Q: What chemical problem does this site pose?

A: The target, a bacterial HicA family toxin, mixes acidic and hydrophobic helical surface with polar strands and positively charged loops. An antibody Fv must cover the greasy parts without stranding charges. All structures and outcomes here are model predictions, and experiments might disagree.

Q: These are the starting sequences.

Target: MSKWDKLLEKIGSLSKDMRFDELRKVLESYGYRMSQPKGGSSHCTFRKEGCRPVTIPKHEPIKKVYVEMVKEVIESEVDTDDAE

Antibody: VH: DVQLQESGPSLVKPSQTLSLTCSVTGDLELVDVLSWIRKFPGNRLEYMGYVDYDDDTYYNPSLKSRISITRDTSKNQYYLDLNSVTTEDTATYYCANDFGDYWGQGTLVTVSA VL: DIVLTQSPATLSVTPGNSVSLSCRASQSVKVFLHWYQQKSHESPRLLIKYRKTLHSGIPSRFRGRGRGTRFRLSINSVETEDFGMYFCQQINTLPLTFGGGTKLEIK

Predicted structure:
Amino acid sequence: MSKWDKLLEKIGSLSKDMRFDELRKVLESYGYRMSQPKGGSSHCTFRKEGCRPVTIPKHEPIKKVYVEMVKEVIESEVDTDDAE
Amino acid sequence: DVQLQESGPSLVKPSQTLSLTCSVTGDLELVDVLSWIRKFPGNRLEYMGYVDYDDDTYYNPSLKSRISITRDTSKNQYYLDLNSVTTEDTATYYCANDFGDYWGQGTLVTVSA
Amino acid sequence: DIVLTQSPATLSVTPGNSVSLSCRASQSVKVFLHWYQQKSHESPRLLIKYRKTLHSGIPSRFRGRGRGTRFRLSINSVETEDFGMYFCQQINTLPLTFGGGTKLEIK
């Protein structure tokens, strides 16, 4: 199992042990860009054209509500025919 | 847990500025982006805008230059100013966190001569 | 703005029966749709996140589904406490928008 596959599994399980850089890598792989950080900021904002900004705190471990949001970003990118 | 509570006047005259405060207590991390939403008579909900942890804002274009959302981190308070109100701004005003799981109780503001 | 159209506008049901509420978006909101309940004189209560995820403390008789432009909220075996307004909200695109609501009332 690749490091990438393990990361996606960790997000899918809503791990309590999630790190900021892990969520950053996933968001960036799905086309989000981190906004230019302000010094001392407690959060980072990730932006993608046509999408609402995603805000993630730097304080680790990352709370479940943010992991869930990133999990849904991943889910939104799944190409599926079953949207009924 | 986090608690949100709106406060401000319940009656505002046309052409005046509507000013409301949202006070936040509890786990402040859960309110890193604070939104204002209003509900008109007849049950129509309108998203007004947000302010985030870096004081970056978004305003609904429908409110354009009339709206200002600010915060005071030392007081854990967020503020809504809506300028040049008319009777069409009569609504119940809510503050809510970005995830939508915590809302204030709402405050009815009537705009009347 | 993304327009969310909820149907029916009013739904009358006898407690114990099941219902299904519709929310249709004018363009895709992907998975980014929430459902709220709002009773008289209360603030909105988050029921369903991201089209299908039950919010903490919400009874399992509530179930959400859909993707893209078509979404549904189902309530199995409606209880008397379920009567009130139901709103969908899209959180894909700014400005965030709400549907016009469905009133669930006792038959």

How are residues identified?

A: Numbering is sequential along each chain. Antibody residues are marked heavy or light; unmarked residues are the target's. Each candidate is compared with the incumbent, the best design so far.

Q: If heavy p.Phe99Tyr/light p.Tyr50His is the only change, does binding stay the same?

A: No, predicted binding falls sharply. In the incumbent, heavy Phe99 in CDR-H3 rests on helical Val65, Tyr66 and Met69, while light Tyr50 in CDR-L2 covers Glu68 and Glu72. An added hydroxyl may suit that greasy patch poorly, but the candidate has no reliable pose to explain the loss.

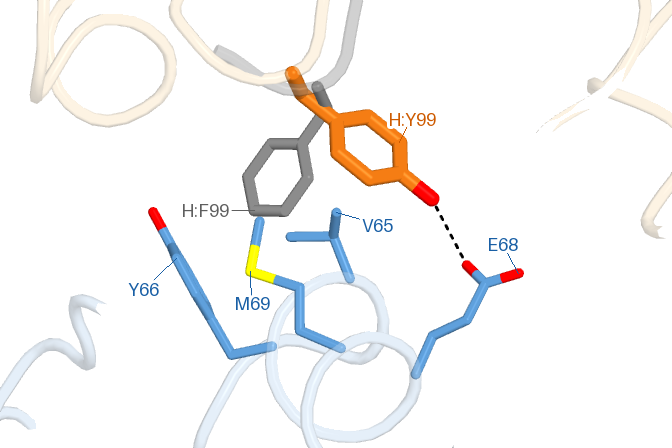
Heavy p.Phe99Tyr near Val65, Tyr66, Glu68 and Met69, with the old side chain gray, the new orange and target residues blue. Throughout, dashed lines are the polar contacts of just the one model drawn; only those that persist from model to model count as bonds in the text.

Q: Does light p.Phe32Ile/p.Leu96Phe improve or worsen binding?

A: The prediction is much worse. Light Phe32 in CDR-L1 lies across Glu72, Val73 and Ser76, and light Leu96 in CDR-L3 meets Arg52. The replacements stay hydrophobic but change shape; without a trustworthy pose, poor fit is only a guess.

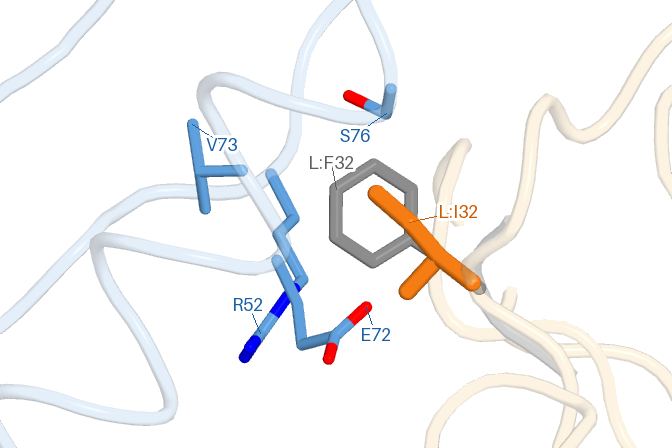
Light p.Phe32Ile with Arg52, Glu72, Val73 and Ser76.

Q: True or false: heavy p.Asp32Ala/p.Asp98Glu weakens binding.

A: False; predicted binding improves, making this the incumbent. In CDR-H1, heavy Ala32 trades aspartate's hydrogen bonds to His43 and Tyr66 for nonpolar contact with Thr55 and Tyr66. Heavy Glu98 gives up the salt bridge to Arg52 and only grazes the target. Meanwhile heavy Glu29 gains a hydrogen bond to His59, and heavy Asp56 pairs with Arg47. Burying less charge may help, though neither replacement is isolated.

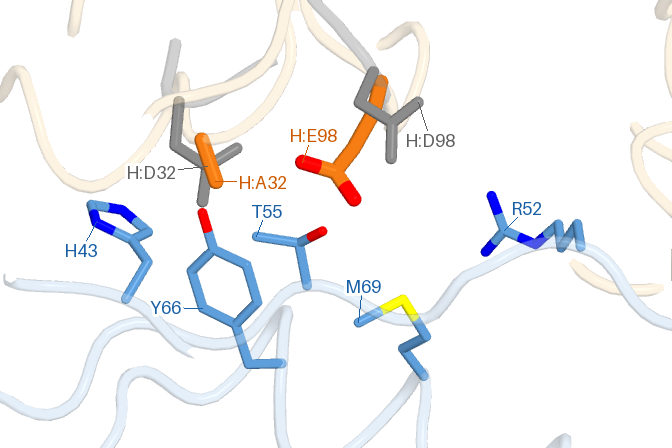
Heavy p.Asp32Ala/p.Asp98Glu with His43, Arg52, Thr55, Tyr66 and Met69.

Q: With light p.Lys30Ser/p.Asn92Asp, is binding unchanged?

A: No, it is predicted to decrease. Light Lys30 in CDR-L1 leans on Ser76, which the shorter serine hardly reaches, and light Val31 loses that contact too. Light Asp92, like the asparagine, merely brushes Arg52, so its charge apparently earns little.

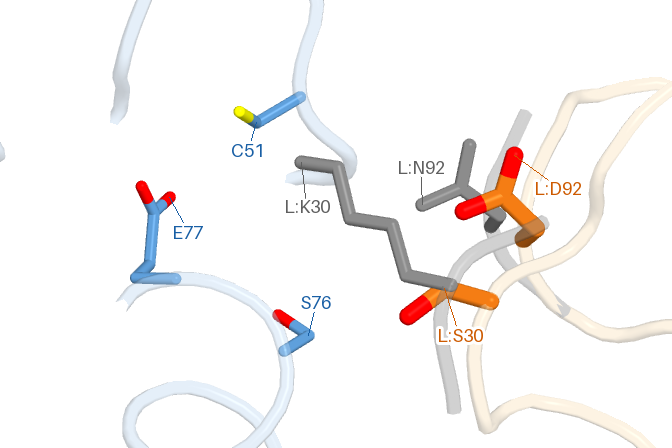
Light p.Lys30Ser/p.Asn92Asp with Cys51, Ser76 and Glu77.

Q: Does heavy p.Tyr53Asp/light p.Tyr50Ala help or hurt?

A: It hurts badly in the model. Heavy Asp53 in CDR-H2 exchanges the ring's packing on His43 for hydrogen bonds to Ser41 and His43, while still bonding to Ser42. Light Ala50 keeps Glu72 but loses Glu68, against which light Lys49 also stops packing. The new polar bonds seemingly cannot repay the lost coverage.

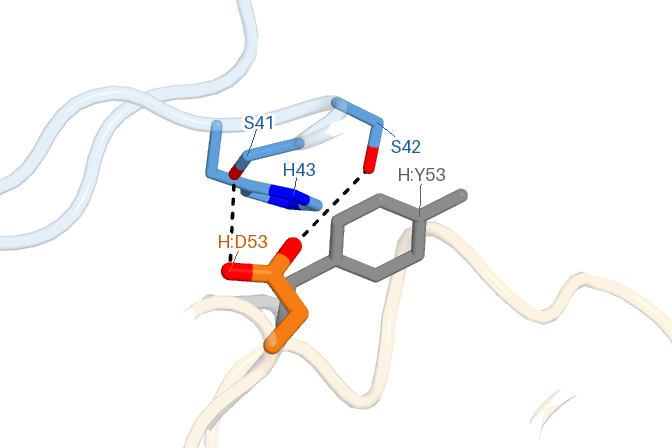
Heavy p.Tyr53Asp with Ser41, Ser42 and His43.

Q: True or false: heavy p.Glu29Ser/light p.Arg51His binds less well than the incumbent.

A: True, by a wide predicted margin. Heavy Ser29 in CDR-H1 keeps the backbone hydrogen bond to Tyr66 but loses glutamate's hold on His59 and Lys63. Light Arg51 in CDR-L2 pairs with Asp79 in this incumbent; histidine, shorter and mostly neutral, finds no lasting partner. Either lost salt bridge could matter.

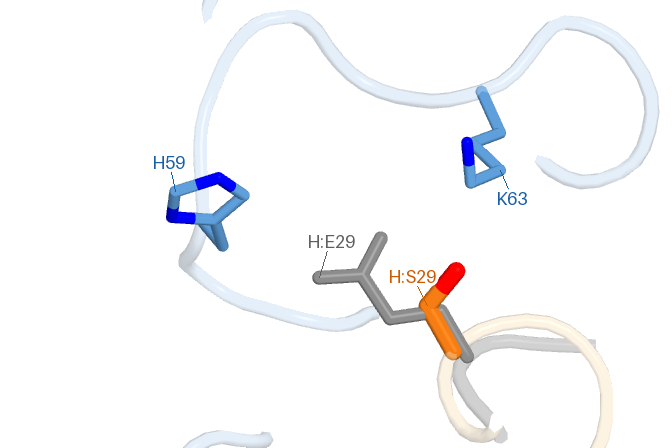
Heavy p.Glu29Ser with His59 and Lys63.

Q: Would heavy p.Asp54Glu/light p.Tyr50Trp leave binding as it is?

A: No, predicted binding drops steeply. Heavy position 54 in CDR-H2 goes from skimming Lys38 and Thr45 to resting on Pro37. Light Trp50 adds Met69 to the tyrosine's partners, though light Lys49 no longer packs against Glu68. These contacts do not explain so large a loss.

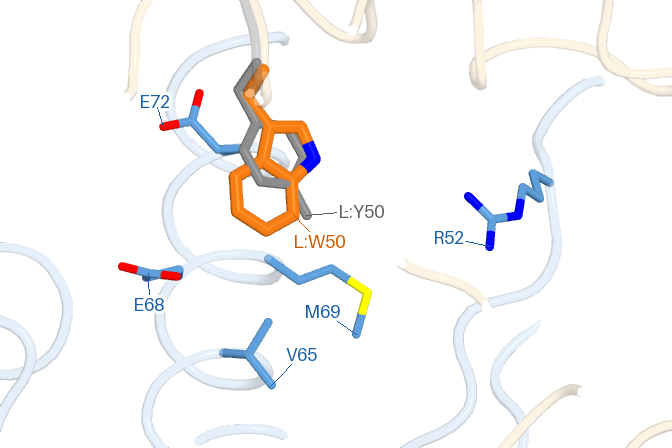
Light p.Tyr50Trp with Arg52, Val65, Glu68, Met69 and Glu72.

Q: Is binding better or worse with heavy p.Ala32Tyr/light p.Phe32Ile?

A: Far worse, as predicted. Heavy Tyr32 lies against His43 and Pro57 instead of Thr55 and Tyr66, perhaps too bulky for alanine's niche. Light Ile32 loses Val73 and Ser76 and scarcely reaches Glu72, suggesting that a branched chain substitutes poorly for the flat ring.

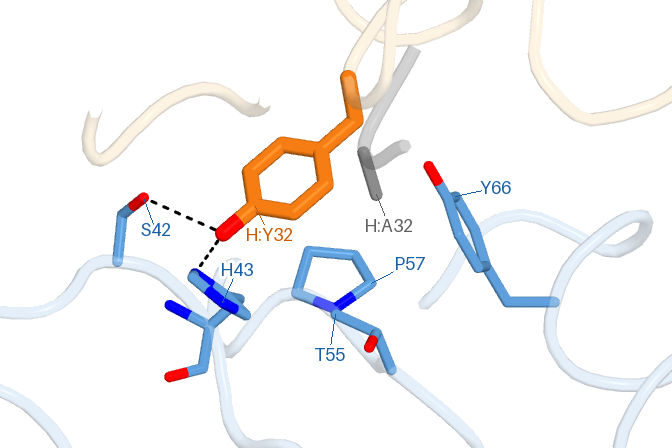
Heavy p.Ala32Tyr with Ser42, His43, Thr55, Pro57 and Tyr66.

Q: True or false: heavy p.Asp54Leu/light p.Tyr50Gly reduces binding.

A: True; the predicted reduction is large. Heavy Leu54 settles on Pro37, as glutamate does, and its side chain cannot hydrogen-bond to the nearby polar strand. Light Gly50 removes the ring, leaving Glu68 uncovered and Glu72 only faintly contacted. Both replacements may contribute.

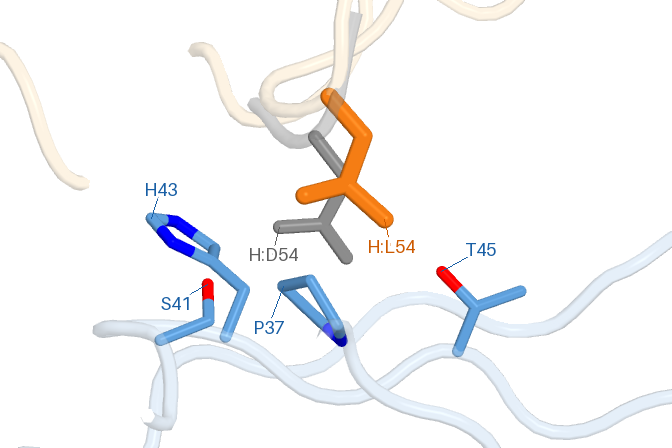
Heavy p.Asp54Leu with Pro37, Ser41, His43 and Thr45.

Q: If heavy p.Asp52Asn/p.Asp54Asn is the only difference, does binding hold steady?

A: No, predicted binding increases, and this becomes the incumbent. Both CDR-H2 aspartates make only marginal contact. Heavy Asn52 now hydrogen-bonds to Thr45 and Thr55, and heavy Asn54 to Ser41, Thr45 and the His43 backbone. Amides both donate and accept hydrogen bonds and cost less to bury than carboxylates, which plausibly suits this hydroxyl-rich surface. The credit belongs to the pair.

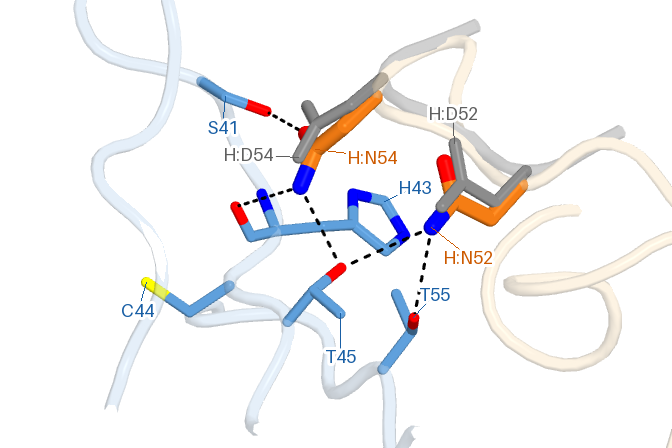
Heavy p.Asp52Asn/p.Asp54Asn with Ser41, His43, Cys44, Thr45 and Thr55.

Q: Does heavy p.Glu98Lys/light p.Arg51Leu strengthen or weaken binding?

A: It greatly weakens predicted binding. Heavy Glu98 sits loosely beside Arg52, where lysine might be repelled. Light Arg51 now pairs with Glu75, which leucine cannot do. No dependable pose emerges to test either explanation.

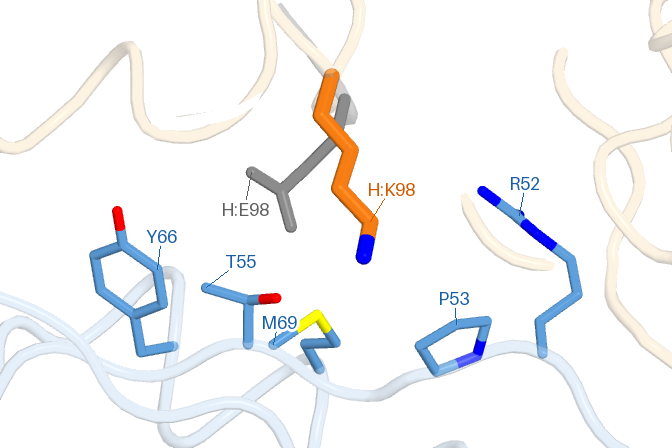
Heavy p.Glu98Lys with Arg52, Pro53, Thr55, Tyr66 and Met69.

Q: True or false: heavy p.Tyr50Asn/light p.Tyr50Asn lowers binding.

A: True, and the modelled loss is severe. Heavy Tyr50 in CDR-H2 only grazes Pro53, and asparagine loses even that. Light Asn50 keeps Glu72 but drops Glu68, probably being too small to span both. Heavy Asn54 also loses its bond to Thr45.

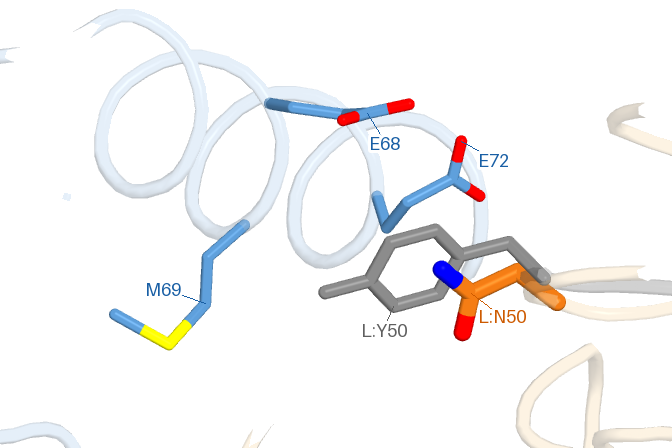
Light p.Tyr50Asn with Glu68, Met69 and Glu72.

Q: Does binding stay level with heavy p.Phe99His/light p.Tyr50His?

A: No, it is expected to decrease. Heavy His99 keeps phenylalanine's partners, Val65, Tyr66 and Met69, though a polar ring may suit them less. Light His50 loses Glu68, and neighboring light Arg51 loses its salt bridge to Glu75.

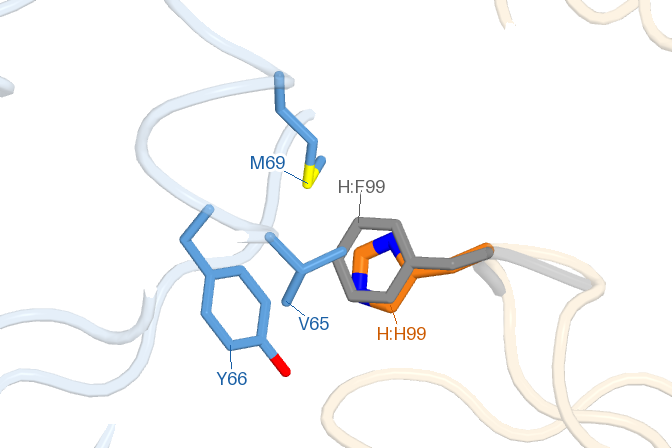
Heavy p.Phe99His with Val65, Tyr66 and Met69.

Q: Does heavy p.Tyr50Asn/light p.Lys30Gly improve or worsen binding?

A: It worsens predicted binding. Heavy Asn50 again finds no stable contact, and light Gly30 nearly lets go of Ser76. Heavy Tyr53 gains hydrogen bonds while heavy Asn52 and Asn54 lose some. The earlier candidate with heavy Asn50 fares worse still, suggesting that replacing light Tyr50 is costlier than replacing light Lys30.

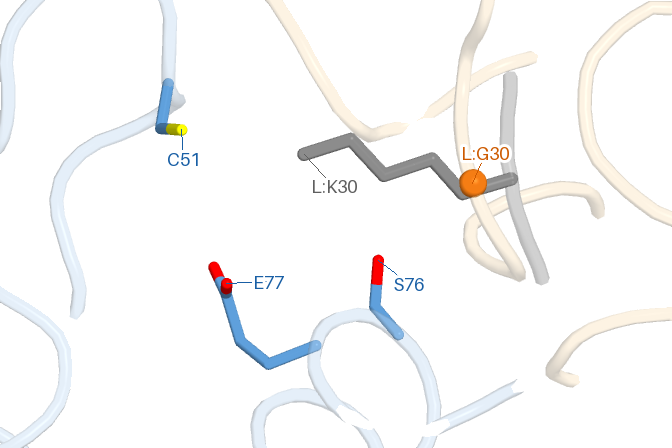
Light p.Lys30Gly with Cys51, Ser76 and Glu77.

Q: True or false: heavy p.Glu29His/p.Tyr53Val weakens binding.

A: False; predicted binding is about the same, so the incumbent stays. Heavy His29 loses His59 and the salt bridge, but still lies against Lys63 and keeps the backbone bond to Tyr66. Heavy Val53 packs on His43 as tyrosine does. Retained packing may suffice, although heavy Asn52 and Asn54 also shed hydrogen bonds without evident cost.

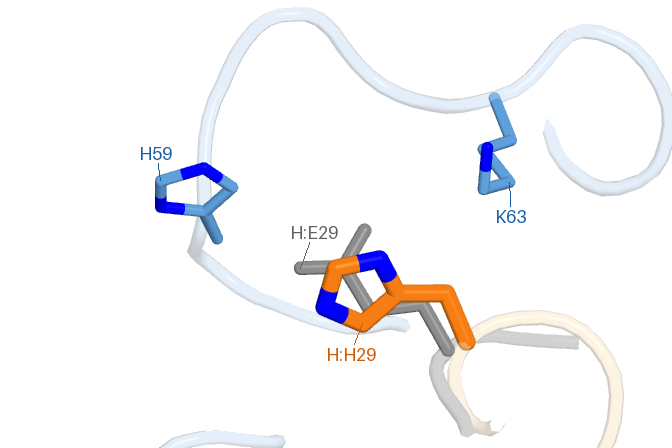
Heavy p.Glu29His with His59 and Lys63.

Q: Which design is best overall?

A: The one carrying heavy p.Asp32Ala/p.Asp52Asn/p.Asp54Asn/p.Asp98Glu and the original light chain. It is predicted to bind better than the start, with a confidently modelled interface.

Its sequence is: VH: DVQLQESGPSLVKPSQTLSLTCSVTGDLELVAVLSWIRKFPGNRLEYMGYVNYNDDTYYNPSLKSRISITRDTSKNQYYLDLNSVTTEDTATYYCANEFGDYWGQGTLVTVSA VL: DIVLTQSPATLSVTPGNSVSLSCRASQSVKVFLHWYQQKSHESPRLLIKYRKTLHSGIPSRFRGRGRGTRFRLSINSVETEDFGMYFCQQINTLPLTFGGGTKLEIK

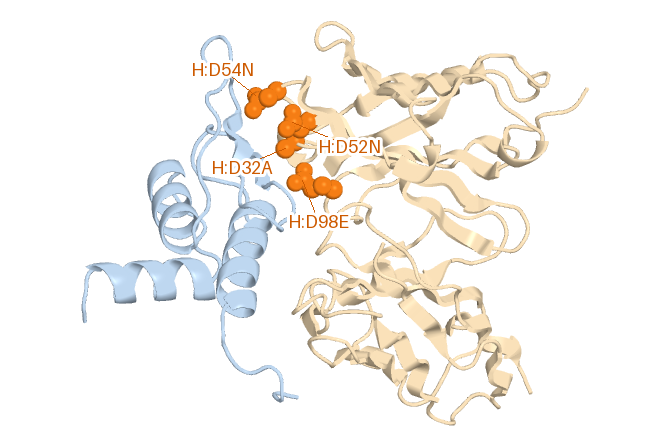
The final complex, with the target pale blue, the antibody pale orange and changed side chains as orange spheres.

Q: What does this target want from a binder?

A: The predictions favor aromatic cover on the helical face: heavy Phe99 over Val65, Tyr66 and Met69, light Tyr50 over Glu68 and Glu72, and light Phe32 over Val73. Light Lys49, Arg51 and Arg67 supply positive partners for Glu68 and Glu75, and light Lys30 reaches Ser76.

Along the strands, they favor small, nonpolar heavy Ala32 and neutral amides at heavy 52 and 54. Acidic heavy Asp27 and Asp56 meet Lys63 and Arg47, while heavy 29 and 53 tolerate histidine and valine together.

They disfavor replacing the helix-facing rings, removing the light chain's positive charges, adding bulk at heavy 32 or lengthening heavy 54. Because replacements come in pairs, each single-position preference remains an inference.